Student: The target is the pistil-specific extensin-like protein from Mesangiospermae: PPTPTLPPRSFVAVQGVVYCKSCKYVGIPTLLGASPLSGAVVELKCKSSKIKEVLLTTTDKHGYFFVMAPKTVTSYGAHKCRISLVSSRLKKCKKATNLNFGAVGSPLFNPVPLTIGKLPYLIYSVGPFAFEAEKKCYPY

The starting nanobody, numbered sequentially like the target, is: QVQLQESGGGLVQAGGSLRLSCAASGNTDSIYAVGWYRQAPGKEREFVAAIFGERYTYYADSVKGRFTISRDNAKNTVYLQMNSLKPEDTAVYYCASLLGRYWGQGTQVTVSS

Modelled complex:
């Protein structure tokens, strides 16, 4: 009988977008009125039984981040990885929300293949994520 | 509900240049991660170039040095500048949002010898 073949291993990268929610919607899972959040810190954490791989990155001026995992992490281990919110530099928008699991840690979704520097990568997506204000605001 | 529309394809002689455009309508975040792919008749679709965010660009080895990907955020458009075109670059070229996971309709590029 034929032996099953395994898919080829790929290296891992992750992308996503982070927003600052409108203070009108504190506690409500909506991005209505939200703006991109520059300088938000996110972490990629990938676990083994004894060793954690942790990498920090920040969002650009459009709230977008792209992070390449260490080469020790392959597509077969991607299920052990999580992306989570760490901090925001914007004083009015410092409370992490759990939109799309950003506070507790999001699994990686929907990979697309891409060769980077002759190495095979799968580019996973997460989010969007959001921070919000500590207290709801009112328009008057 | 994002739509991607490629344009700029056509017939060009070997050694020539073309600039492809991938214009997004709807969600403006759709152009932050864009890939260009191509498919020649009888062949599998293959990666050409990608742009992620402000500064990460990647190219297939077969086009490196000849093609340049760029983005104009004000126009919600990603470009593929193709220089020193060769007959083997003949294909339908597709753009894809790598963040939103949707494809354009494709634009034909034909390079004659």

Tutor: Every structure and binding outcome here is a computed prediction, not a measurement.

Student: The first mutant is F52S+G53A, in the binder's CDR2. F52 packs against target Y64, F66, L114 and I123, while G53 grazes D60 and Y64.

Tutor: It ranks far worse than the start, with no reliable pose. Serine probably leaves that hydrophobic patch uncovered, though alanine may also contribute.

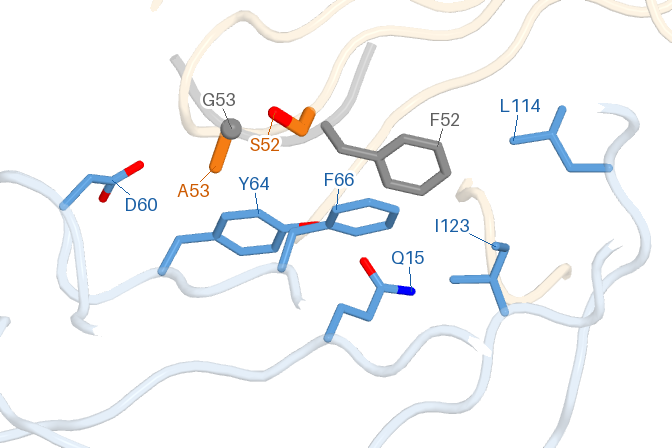
F52S+G53A laid onto the earlier pose near target Y64, F66, L114 and I123, with old side chains gray, new ones orange and target residues blue. Each close-up shows one of several predicted models, with close polar atoms joined by dashes; the discussion ignores those that don't recur across predictions.

Student: What about L99M in CDR3? The leucine rests on target Q15.

Tutor: It is predicted to boost binding and is kept. Methionine contacts target Y64, perhaps because its flexible chain reaches farther. Binder D61 also gains a salt bridge to target K118.

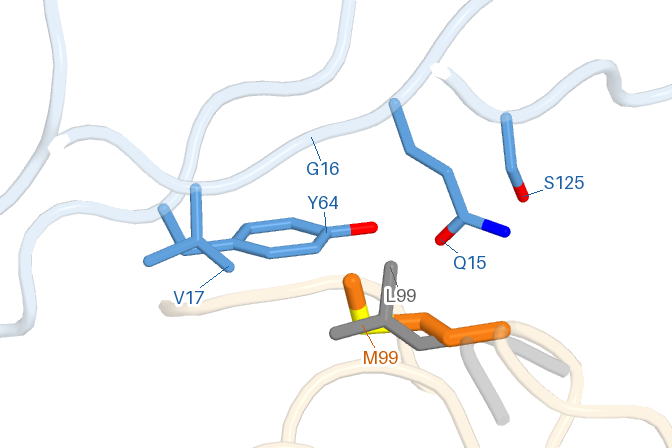
L99M beside target Q15, G16, V17 and Y64.

Student: And S30A+Y32L in CDR1? S30 has no lasting contact, and Y32 lies against target H62 and Y64.

Tutor: The pair ranks better and carries forward. Leucine keeps both contacts, A30 adds none, and the bridge to target K118 disappears, so the contacts don't explain the gain.

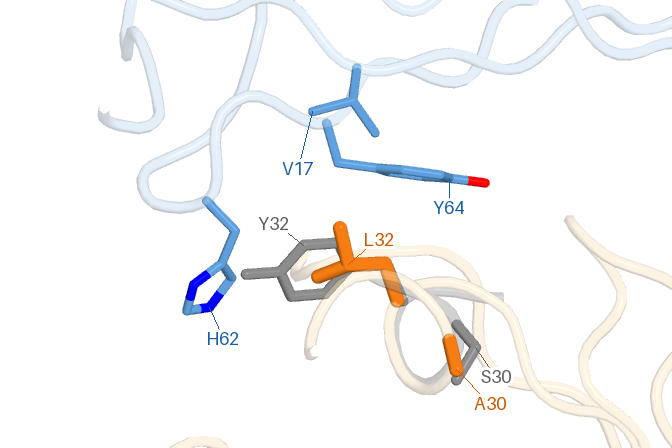
S30A+Y32L near target V17, H62 and Y64.

Student: F52I+Y56F+Y58P changes three CDR2 aromatics. F52 covers its hydrophobic patch, Y56 touches target F66, and Y58 touches M68 and I116.

Tutor: This becomes the best design so far, predicted to boost binding. I52 keeps target Y64 and F66, F56 adds I116, and P58 holds only I116. In the framework, binder Y37 gains a hydrogen bond to target P113's backbone and binder F47 meets target T115. Less bulk may let the framework settle closer, but no substitution is isolated.

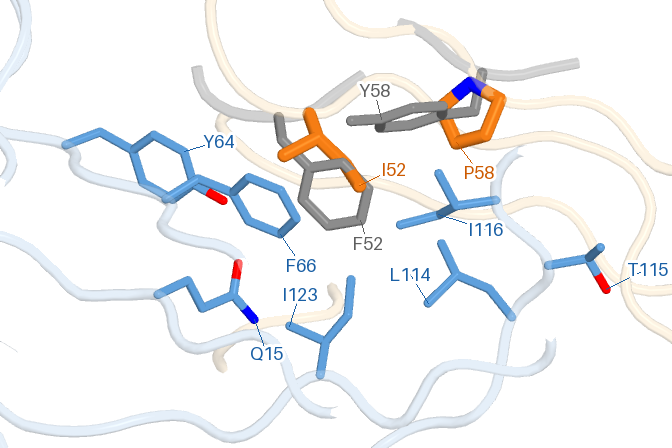
F52I and Y58P near target Y64, F66, L114, T115 and I116.

Student: Then L32F+A33P+R101Y? L32 contacts target H62 and Y64, A33 contacts Y64, and CDR3's R101 hydrogen-bonds to N110 and touches V112.

Tutor: It ranks far worse. F32 loses target Y64, P33 retains it, and Y101 keeps only V112. Binder D29's hydrogen bond to target Y19 goes too, suggesting that CDR1 shifts.

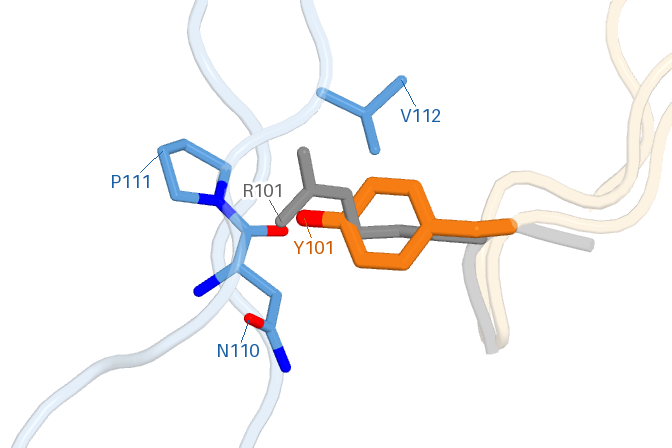
R101Y beside target N110, P111 and V112.

Student: How does I52L+G100Q+R101P fare? I52 sits on target Y64 and F66, G100 has no steady partner, and R101 engages N110 and V112.

Tutor: It ranks better, and all three are kept. L52 also reaches target I123, Q100's backbone hydrogen-bonds to N110, and P101 stays on V112. Binder E54 regains hydrogen bonds with target D60 and H62. Fuller packing and a stiffer CDR3 could both help.

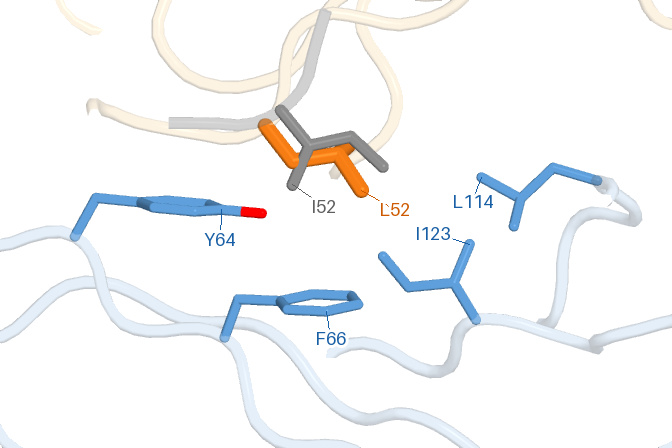
I52L among target Y64, F66, L114 and I123.

Student: Consider L52V+G53D+R55G. L52 touches target Y64, F66 and I123, G53 skims D60 and Y64, and R55 skims T57 and T58.

Tutor: Predicted binding diminishes sharply, and no trustworthy pose emerges. Valine may be too short, and aspartate would bring a negative charge near target D60.

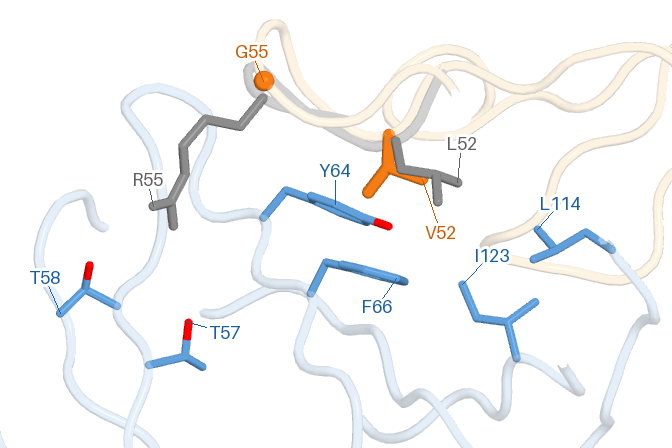
L52V and R55G laid onto the earlier pose near target T57, T58, Y64 and F66.

Student: What of E54N+P58H? E54 hydrogen-bonds to target H62 and, through its backbone, to the like-charged D60; it also touches K61. P58 contacts I116.

Tutor: The mutant ranks worse. N54 keeps target D60 and K61 but loses H62, while H58 adds L114 and binder L52 slips off I123. Any relief from charge repulsion seems outweighed.

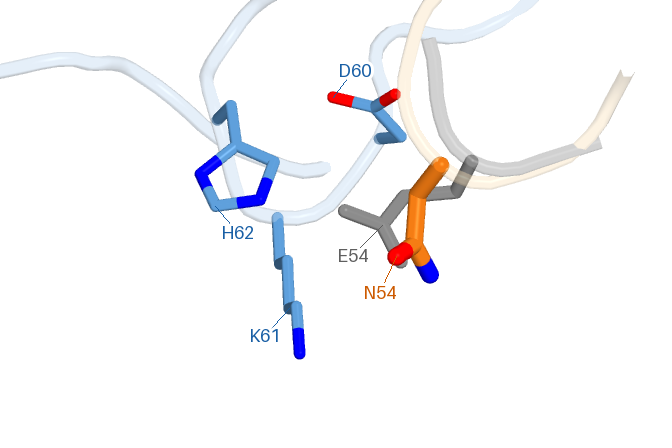
E54N beside target D60, K61 and H62.

Student: And L32S+L52Q+R55N? Both leucines contact target Y64, with L32 also on H62 and L52 on F66 and I123. R55 brushes T57 and T58.

Tutor: This ranks far worse and cannot be placed with confidence. Turning both leucines polar plausibly strips the cover from target Y64.

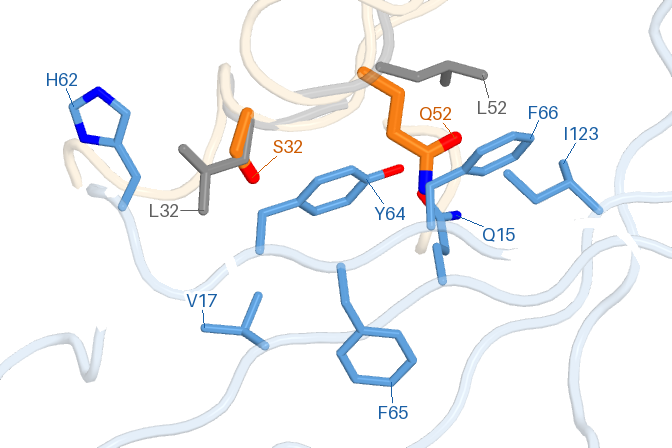
L32S and L52Q laid onto the earlier pose near target H62, Y64, F66 and I123.

Student: Next is L98K in CDR3, where the leucine's backbone hydrogen-bonds to target Q15.

Tutor: It is predicted to diminish binding greatly. Lysine keeps that bond, touches target V112 and bonds to P113's backbone, but binder Y37 loses its own bond there and binder F47 leaves target T115. Lysine may displace Y37 and pay for burying its charge.

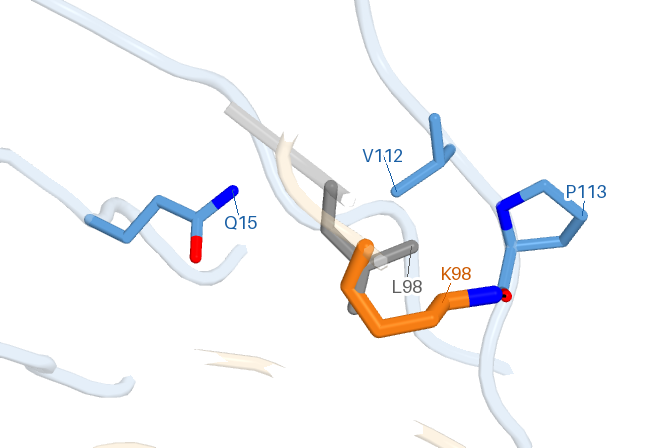
L98K near target Q15, V112 and P113.

Student: What does L52V do alone, given leucine's contacts with target Y64, F66 and I123?

Tutor: By itself it ranks far worse. Valine misses target I123, and binder E54 loses its backbone bond to target D60. The shorter side chain probably underfills the patch.

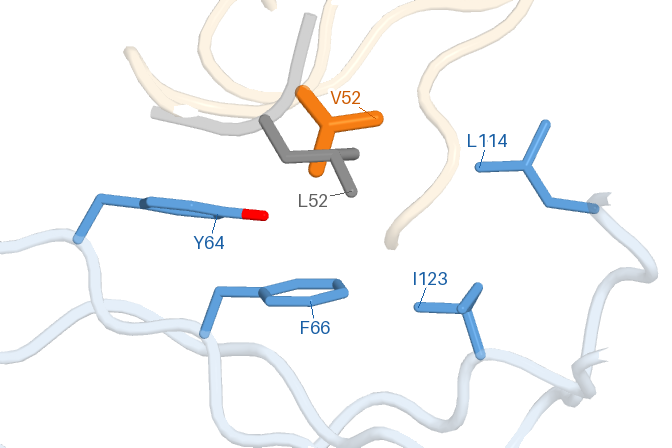
L52V among target Y64, F66, L114 and I123.

Student: Then L52F+P58Y+M99F? L52 fills that patch, P58 meets target I116, and M99 now spans Q15, G16, V17 and Y64.

Tutor: The predicted loss of binding is large. F52 adds target L114, Y58 adds F66, and F99 keeps methionine's partners. Yet binder A33, Y37 and D61 lose target Y64, P113 and K118, respectively. Together the rings may prop the surfaces apart.

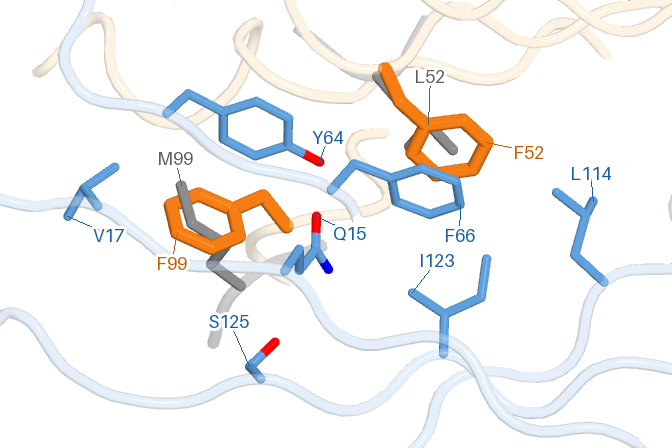
L52F and M99F near target Q15, V17, Y64, F66 and I123.

Student: How about G53Y+M99V? G53 is just within reach of target D60 and Y64, and M99 lies across Q15 to V17 and Y64.

Tutor: It ranks far worse, without a dependable pose. Tyrosine may not fit where glycine sits, or valine may lack the reach.

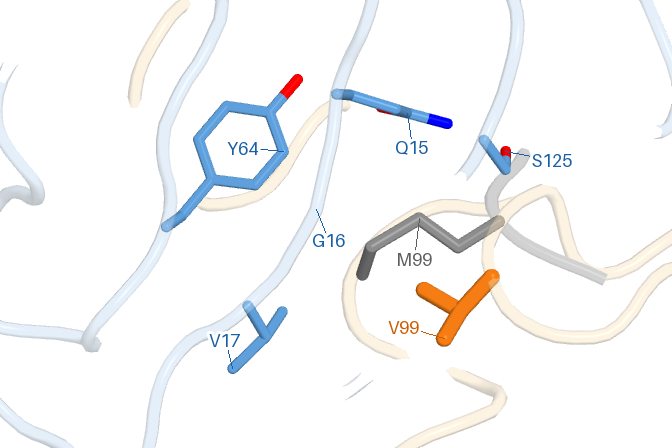
M99V beside target Q15, G16, V17 and Y64.

Student: And R55N alone? The arginine only grazes target T57 and T58.

Tutor: It ranks about the same, so R55 stays. Asparagine has no steady contact, suggesting a peripheral position. Binder E54 trades target H62 for a salt bridge with K61, and binder L52 loses target I123, so neither lost contact seems indispensable.

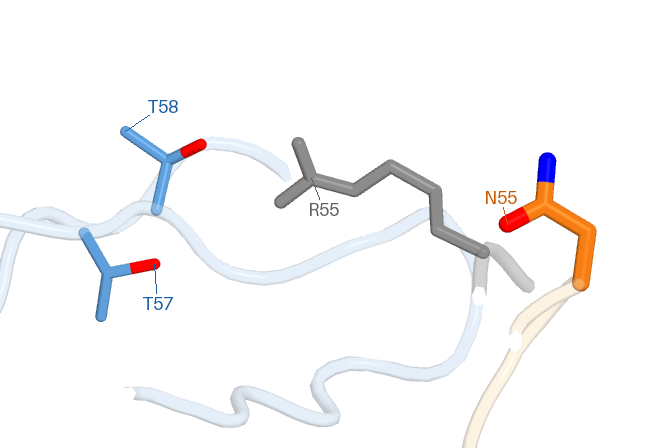
R55N near target T57 and T58.

Student: What about L32Y+L52I+Y59T? L32 touches target H62 and Y64, L52 touches Y64, F66 and I123, and CDR2's Y59 brushes T115.

Tutor: These are predicted to diminish binding. Y32 adds a hydrogen bond to target H62 and T59 remains marginal, but I52 misses I123 and binder E54 loses its bonds to target D60 and H62. Like valine, isoleucine branches near the backbone, which may suit this spot less well.

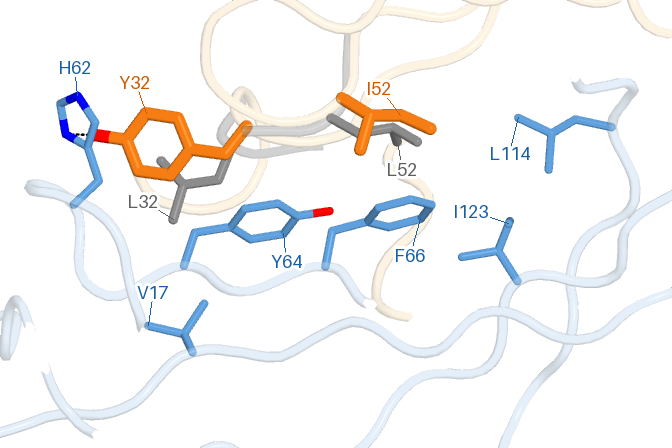
L32Y and L52I near target H62, Y64, F66 and I123.

Student: And L32Q, replacing the leucine against target H62 and Y64?

Tutor: Predicted binding is essentially unchanged, and L32 stays. Glutamine keeps both contacts, so size may matter more here than hydrophobicity.

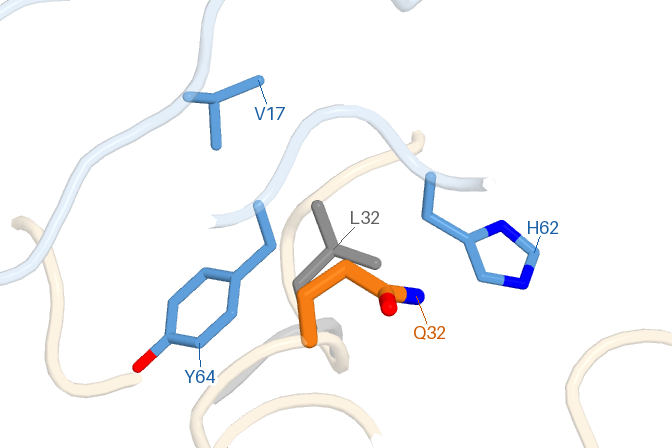
L32Q beside target V17, H62 and Y64.

Student: Which design is best overall?

Tutor: The one carrying S30A+Y32L+F52L+Y56F+Y58P+L99M+G100Q+R101P. It ranks far better than the start, with a confidently predicted interface: QVQLQESGGGLVQAGGSLRLSCAASGNTDAILAVGWYRQAPGKEREFVAAILGERFTPYADSVKGRFTISRDNAKNTVYLQMNSLKPEDTAVYYCASLMQPYWGQGTQVTVSS

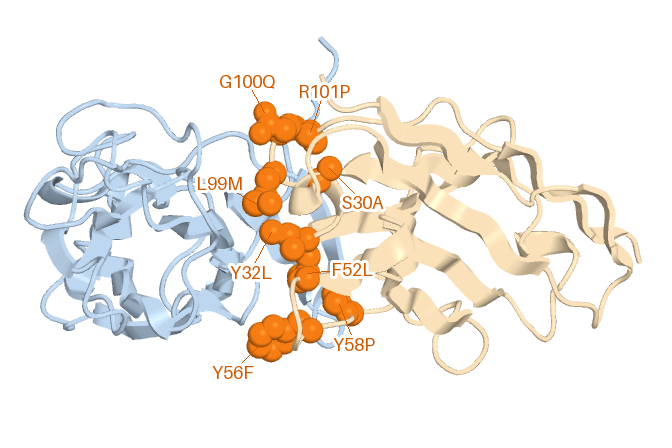
The whole final complex, with the target pale blue, the binder pale orange and changed side chains as orange spheres.

Student: What does this target want from a binder?

Tutor: The predictions favor moderately sized hydrophobic side chains on its exposed strands. Binder L52 covers target Y64, F66 and I123, and binder M99 spans target Q15 to V17 and Y64. Binder F56 and P58 meet target F66 and I116, and binder F47 meets L114 and T115. Binder position 32 accepts leucine or glutamine, and 55 arginine or asparagine.

Around that core, the favored design hydrogen-bonds binder D29 to target Y19, Y37 to P113, E54 to D60 and H62, and the backbones of L98 and Q100 to Q15 and N110.

The clearest things to avoid are valine at binder position 52 and lysine at 98. With less certainty, since they appear only in combinations, the predictions also disfavor polar residues at 52, replacing G53, and adding several aromatic rings at once.